# Editing a minibinder against a gammaproteobacterial helicase

The target is a helicase from Gammaproteobacteria.

Target sequence: MKFRFLLWMLGLLMSRASRSNPAFQQQLAGKALTFQLQTFDGKVARHFVVSDQRITSRAGTVAEPAFAICFKDAAFGFATLQAKNKQLAFMKGIQDQDIQIKGNPGLVIWFQGLMKYLKPRKKKV

Starting binder: SNRARARKIARLIRRVLGYHPPLPVLITILFAKQFLDENWDSIDESAETQRDLKEHERILEKNLRELEAQ

A model of the two together, with the target as the first chain:
């Protein structure tokens, strides 16, 4: 339940940022791809389409995403995406085989780097 | 110091990459690099930062040991 809602919210936040945040828009420049986040069993899944410096999303999987991030279950996926140190959470999940990544590894790193533009990570005045 | 530990982590990243690691290890290394790149200028001596850096180091050292054993 929480993970399905979180993925839906992530899609909304990314779509909004793609229209209103110049730094986020710059990260989308030159990108044309579909990626997806899901549980191992696929019962919770969402795919994200990046095109023309916009992101849209829809529930479910696609046949050939540029990458997929698979979490062992919804509770783990929710915890990982909510972690303060997401890089460390992903590293631990991969090491313990609780996270499985398919596709282009550089794009996965790019995706994780997008999340900072959706929430302030550092306050510099 | 936490700054010294961060420098050690950067060296571990380079060493693991030298073994041409398989995809799961490669992604792990890229996440560690991203963490360092994003936080380099904000590394402080707090206990929280120390715990995070120790965990990064532990995972990288385990990956290195496993690659060396092959």
């Amino acid at each position: 339940m929480k993970f399905r809602f979180l993925l839906w919210m992530l899609g909304l936040l990314m779509s909004r940022a793609s229209r209103s945040n110049p730094a986020f828009q710059q990260q989308l420049a030159g990108k044309a791809l579909t990626f997806q986040l899901q549980t191992f069993d696929g019962k919770v899944a969402r795919h994200f389409v990046v095109s023309d410096q916009r992101i849209t999303s829809r529930a479910g999987t696609v046949a050939e995403p540029a990458f997929a991030i698979c979490f062992k279950d919804a509770a783990f996926g929710f915890a990982t995406l909510q972690a303060k140190n997401k890089q460390l959470a992903f590293m631990k999940g991969i090491q313990d085989q609780d996270i499985q990544i398919k596709g282009n590894p550089g794009l996965v790193i790019w995706f994780q780097g997008l999340m900072k533009y959706l929430k302030p990570r550092k306050k510099k005045v | 110091s936490n700054r010294a530990r961060a420098r050690k982590i950067a060296r571990l990243i380079r060493r693991v990459l030298g073994y041409h690691p398989p995809l799961p290890v490669l992604i792990t290394i890229l996440f560690a690099k991203q963490f360092l790149d994003e936080n380099w200028d904000s590394i402080d001596e707090s206990a929280e930062t120390q715990r995070d850096l120790k965990e990064h180091e532990r995972i990288l050292e385990k990956n290195l040991r496993e690659l060396e054993a092959q």

All structures and changes in binding described here are computed, not measured.

## 1. Ile27→Leu

Ile27, in the binder's second helix, rests against the target's Ile94, Ile101 and Pro105. The sequence containing Ile27→Leu is predicted to bind more tightly than the starting binder. Leucine keeps these partners and reaches target Val108, probably because branching farther from the backbone suits this hydrophobic patch. Binder Thr28 and Leu60 also gain packing on target Ile94 and Met91, respectively. This candidate becomes the reference, the best design so far and the basis for further edits.

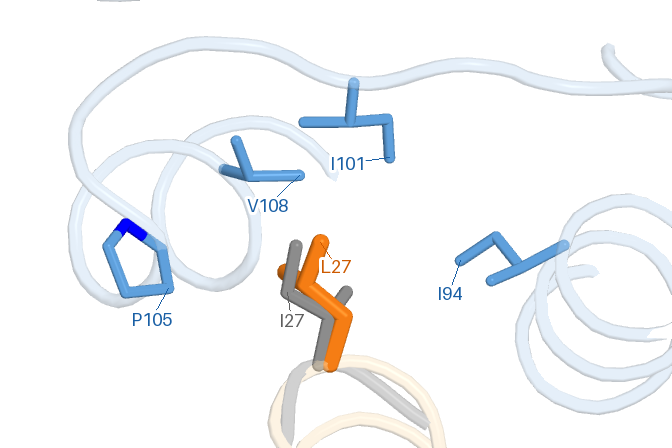
Ile27→Leu, with the old side chain gray, the new one orange, and target Ile94, Ile101, Pro105 and Val108 blue. Only one of the repeated predictions is pictured each time, with dashes for its possible hydrogen bonds; the description keeps to bonds found in a majority of the models.

## 2. Ala32→Val

Ala32, also in the binder's second helix, touches target Met91. The predicted consequence of Ala32→Val is greatly weakened binding. Valine still meets Met91, but binder Phe31 loses that contact and Leu27 loses target Val108. The extra bulk may shift the helix, at a cost that new hydrogen bonds to target Gln95 do not repay.

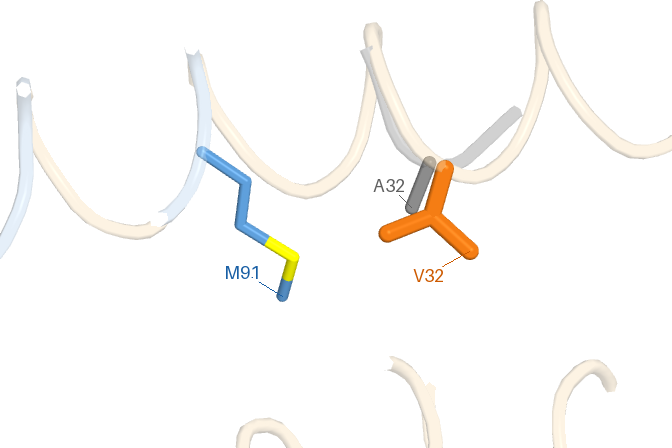
Ala32→Val beside target Met91.

## 3. Thr28→Ile, Phe31→Trp and Asn63→Tyr

Binder Thr28 contacts target Met91 and Ile94, while Phe31 lies among the target's Gln87, Phe90, Met91, Ile94, Val108, Ile109 and Gln112. Asn63, in the binder's third helix, grazes target Gln95. The modelled affinity conferred by these edits falls far below that of the reference. No reliable bound arrangement emerges, and this candidate alone cannot show which edit is responsible.

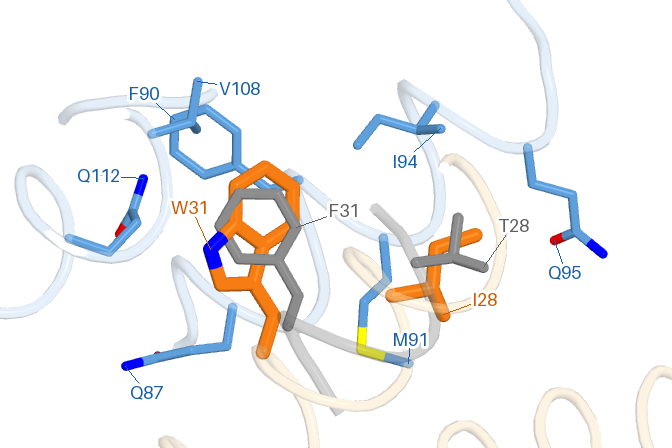
Phe31→Trp and Thr28→Ile with target residues including Phe90, Met91 and Ile94.

## 4. Gln34→Leu

Gln34, in the binder's second helix, hydrogen-bonds to the target's Gln87, Gln112 and Ile109 backbone. Against the reference, Gln34→Leu is computed to bind much more weakly. Leucine merely leans on Gln112, and the salt bridge from binder Glu38 to target Lys116 disappears. The likely difficulty is that a hydrocarbon cannot replace the amide's hydrogen bonds.

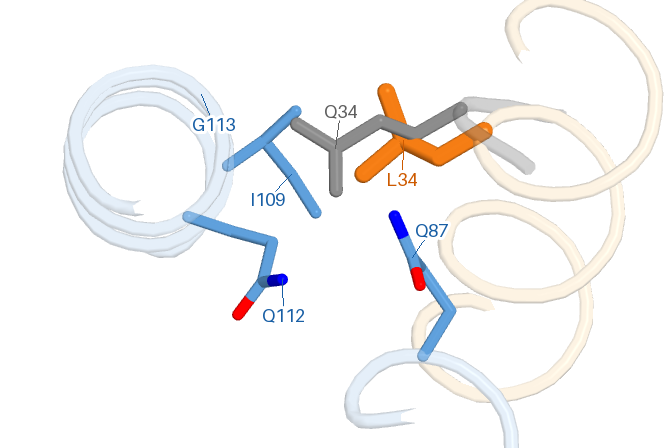
Gln34→Leu with target Gln87, Ile109, Gln112 and Gly113.

## 5. Glu55→Trp

Glu55, in the binder's third helix, lies against target Leu88 and Lys92. The Glu55→Trp variant is expected to be far less able to bind. Its position on the target is uncertain, so contacts cannot explain the loss, though a bulky, uncharged ring may be a poor substitute beside the lysine.

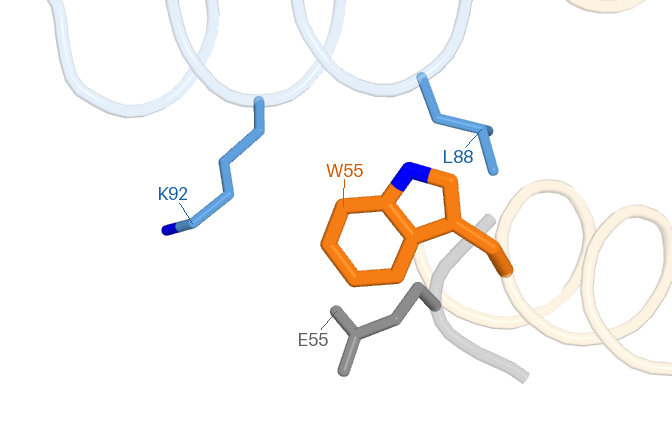
Glu55→Trp with target Leu88 and Lys92.

## 6. Glu38→Gln

Glu38, in the binder's second helix, hydrogen-bonds to target Gln87 and pairs with the charge of Lys116. The sequence containing Glu38→Gln is predicted to bind much more loosely. Glutamine retains the hydrogen bond but loses the salt bridge, and binder Gln34 loses its bond to target Gln112. Because the side chain hardly changes size, the missing charge is the probable cause.

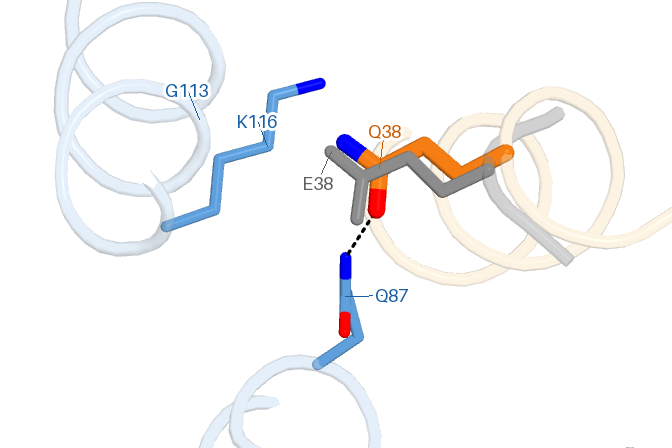
Glu38→Gln with target Gln87, Gly113 and Lys116.

## 7. Ala32→Ile

Binder Ala32 offers only a methyl group to target Met91. The computed consequence of Ala32→Ile is sharply weakened binding. Isoleucine keeps that contact, but binder Leu27 leaves target Val108, Gln34 loses its hydrogen bond to target Gln87, and binder Arg58 approaches the like-charged target Lys92. As with valine, a larger, branched residue seems to disturb how the helix sits.

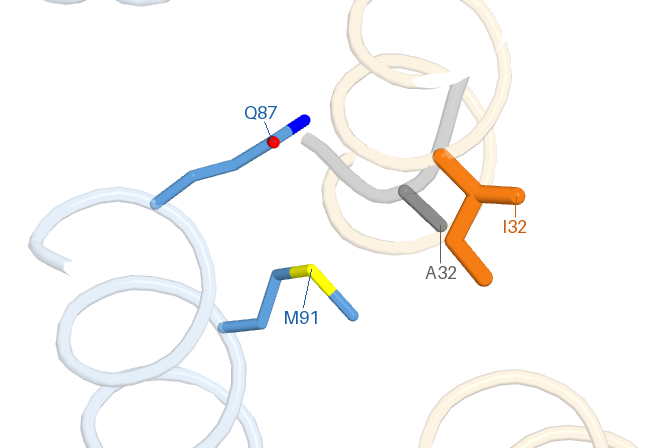
Ala32→Ile with target Gln87 and Met91.

## 8. Leu26→Met

Leu26, in the binder's second helix, only brushes target Pro105. The predicted affinity conferred by Leu26→Met trails that of the reference. Methionine finds no lasting partner, and binder Ile59 loses contact with target Gln95. The more flexible chain may settle less well, although the contacts offer only a partial explanation.

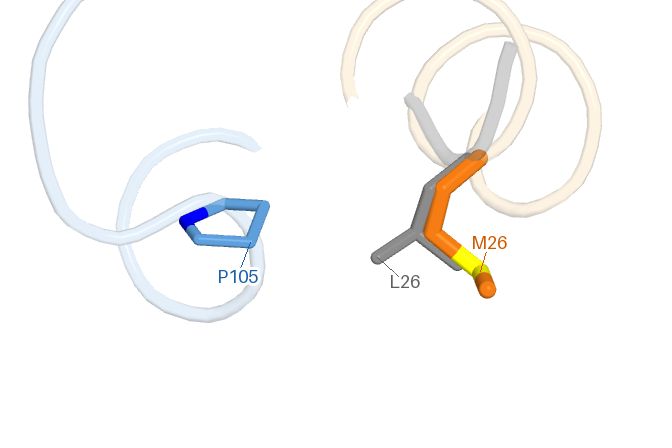
Leu26→Met with target Pro105.

## 9. Asp52→Lys

Asp52, in the binder's third helix, hydrogen-bonds to target Asn85. Compared with the reference, Asp52→Lys gives far weaker predicted binding. The complex cannot be modelled with confidence. One possible reason is repulsion between the new positive charge and the target's nearby Lys84.

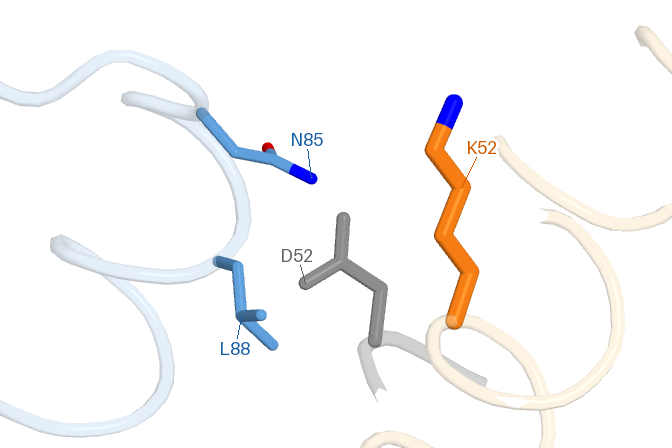
Asp52→Lys with target Asn85 and Leu88.

## 10. Phe31→Trp

Binder Phe31 fills a largely hydrophobic site that includes target Phe90, Met91, Ile94, Val108 and Ile109. Phe31→Trp alone is expected to leave the binder much less able to bind. No dependable placement is found, which suggests that the larger ring does not fit. This edit could account for the result of candidate 3, though the other edits there remain untested on their own.

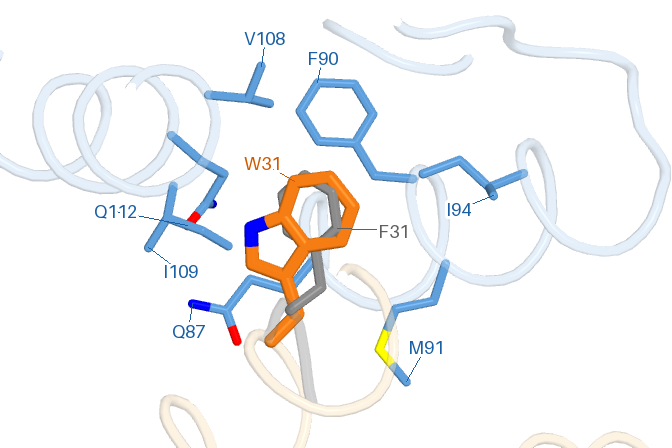
Phe31→Trp amid target residues including Phe90, Met91, Val108 and Ile109.

## 11. Lys8→Arg, Ile13→Val and Phe35→Tyr

Lys8 and Ile13, in the binder's first helix, make no persistent target contact, while Phe35 in its second helix rests on target Asn85 and Gln87. The sequence containing all three edits is predicted to bind more tightly and becomes the reference. Tyr35 keeps the same partners, Arg8 and Val13 stay off the interface, and binder Asn63 gains a hydrogen bond to target Gln95. Tyrosine's hydroxyl may suit its polar surroundings, but no single edit can be credited.

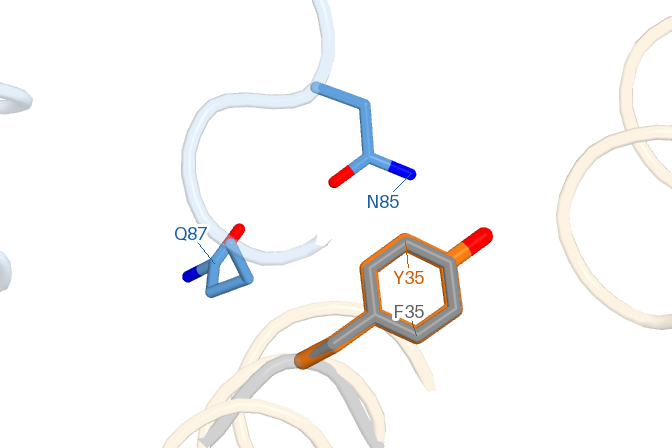
Phe35→Tyr with target Asn85 and Gln87.

## 12. Glu38→Gln

In the new reference, binder Glu38 still engages target Gln87 and Lys116. The predicted consequence of Glu38→Gln here is weakened binding, though less severely than in candidate 6. Again the bond to Gln87 survives, while the salt bridge and binder Gln34's bond to target Gln112 are lost. The repeated result supports a role for the negative charge.

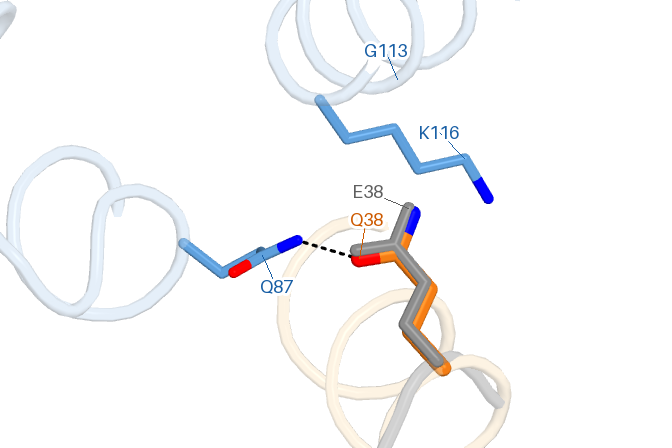
Glu38→Gln beside target Gln87, Gly113 and Lys116.

## 13. Gln34→Arg

Binder Gln34 links the target's Gln87, Gln112 and Ile109 backbone. The computed affinity conferred by Gln34→Arg lags far behind that of the reference. Arginine touches Ile109 but makes none of the former hydrogen bonds, and it brings a positive charge close to target Lys116. Both effects probably contribute.

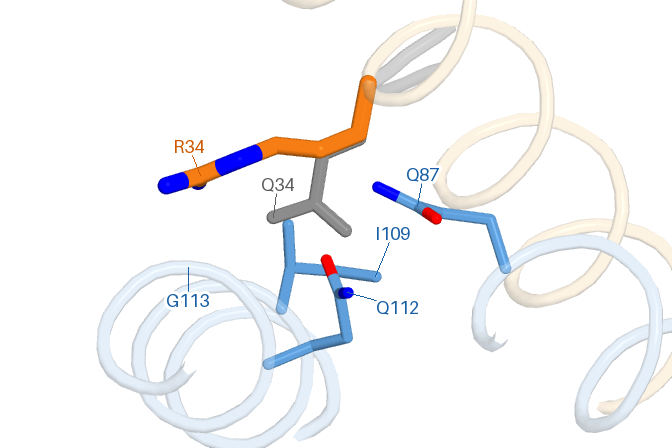
Gln34→Arg with target Gln87, Ile109, Gln112 and Gly113.

## 14. Gln34→His

Besides hydrogen-bonding, binder Gln34 fits against target Gln87 and Ile109. Relative to the reference, Gln34→His is modelled as a far weaker binder. It yields no trustworthy bound structure to inspect. Histidine can form hydrogen bonds, but its shorter, stiffer side chain may not reach the same partners.

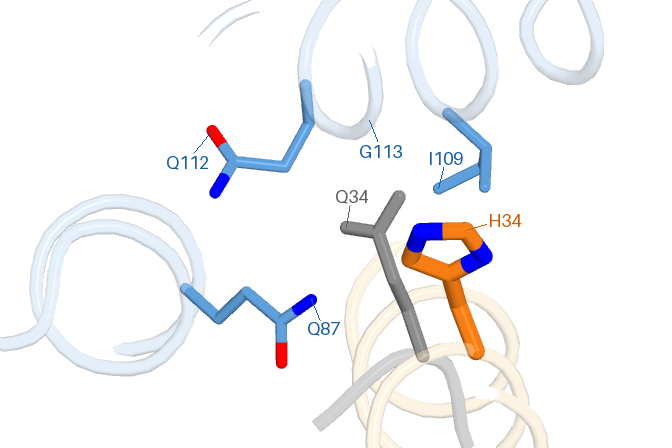
Gln34→His with target Gln87, Ile109, Gln112 and Gly113.

## 15. His56→Met

His56, in the binder's third helix, sits against target Leu88 and Met91. The His56→Met variant is expected to be better able to bind, and it becomes the reference. Methionine touches the same residues, so the gain may come from a better chemical match: a pliable, nonpolar chain replaces a polar ring on a hydrophobic surface.

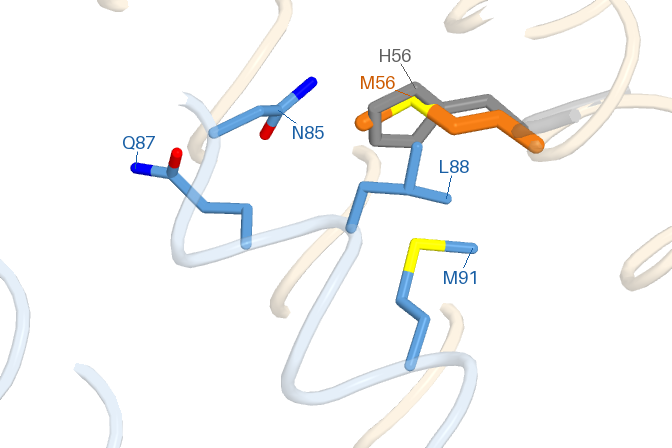
His56→Met with target Asn85, Gln87, Leu88 and Met91.

## 16. Leu30→Val, Ala32→Phe and Asp52→Asn

In the binder's second helix, Leu30 touches target Ile109 and Ala32 touches target Met91. Binder Asp52 contacts target Asn85 and Leu88. The sequence containing these edits is predicted to bind far more loosely, with no well-defined position on the target. Earlier results at position 32 make the large phenylalanine a suspect, but the effects cannot be separated.

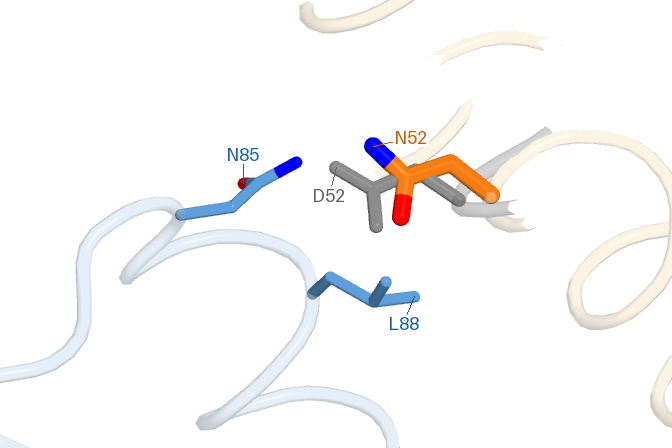
Asp52→Asn with target Asn85 and Leu88.

## 17. Asp52→Trp

Binder Asp52 hydrogen-bonds to target Asn85 and lies against both it and Leu88. The predicted consequence of Asp52→Trp is roughly preserved binding, and the reference keeps aspartate. Tryptophan gives up the hydrogen bond but spreads across target Lys84, Asn85 and Leu88. The broader packing plausibly offsets the loss.

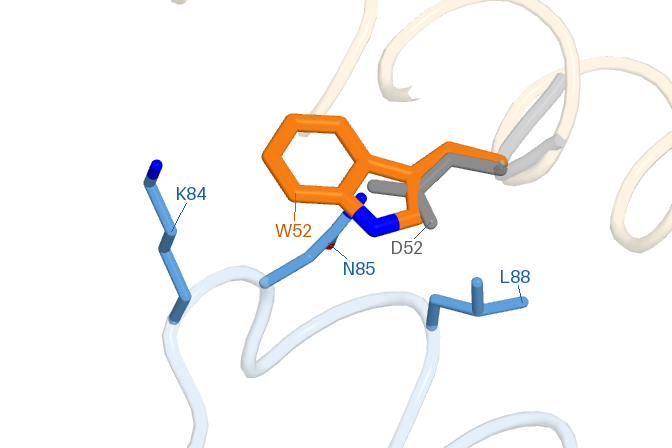
Asp52→Trp with target Lys84, Asn85 and Leu88.

## The final design and what the target favors

The best design is candidate 15, which carries Lys8→Arg, Ile13→Val, Ile27→Leu, Phe35→Tyr and His56→Met. It is predicted to bind far more strongly than the starting binder, through a confidently modelled interface.

Final binder: SNRARARRIARLVRRVLGYHPPLPVLLTILFAKQYLDENWDSIDESAETQRDLKEMERILEKNLRELEAQ

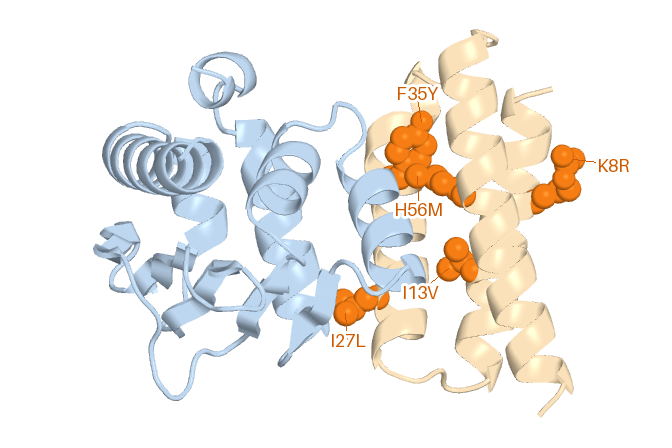
The final complex, with the target pale blue, the binder pale orange, and side chains that differ from the start as orange spheres.

The predictions favor a second helix whose nonpolar side chains closely fit the target surface around Met91, Ile94, Pro105, Val108 and Ile109. On the binder, this means phenylalanine at 31, leucine at 27 and a small alanine at 32, with leucine preferred to methionine at the peripheral position 26. Beside this core, they favor glutamine at 34, to hydrogen-bond with target Gln87 and the Ile109 backbone, and glutamate at 38, to pair with target Lys116. Tyrosine at 35 is supported only as part of a combined change.

On the binder's third helix, the predictions favor methionine at 56 against target Leu88 and Met91, and glutamate over tryptophan at 55, beside target Lys92. Position 52 accepts either a hydrogen-bonding aspartate or a broadly packing tryptophan. The predictions argue against added bulk at binder positions 31, 32 and 55, positive charge at 34 and 52, and loss of the amide at 34 or the negative charge at 38.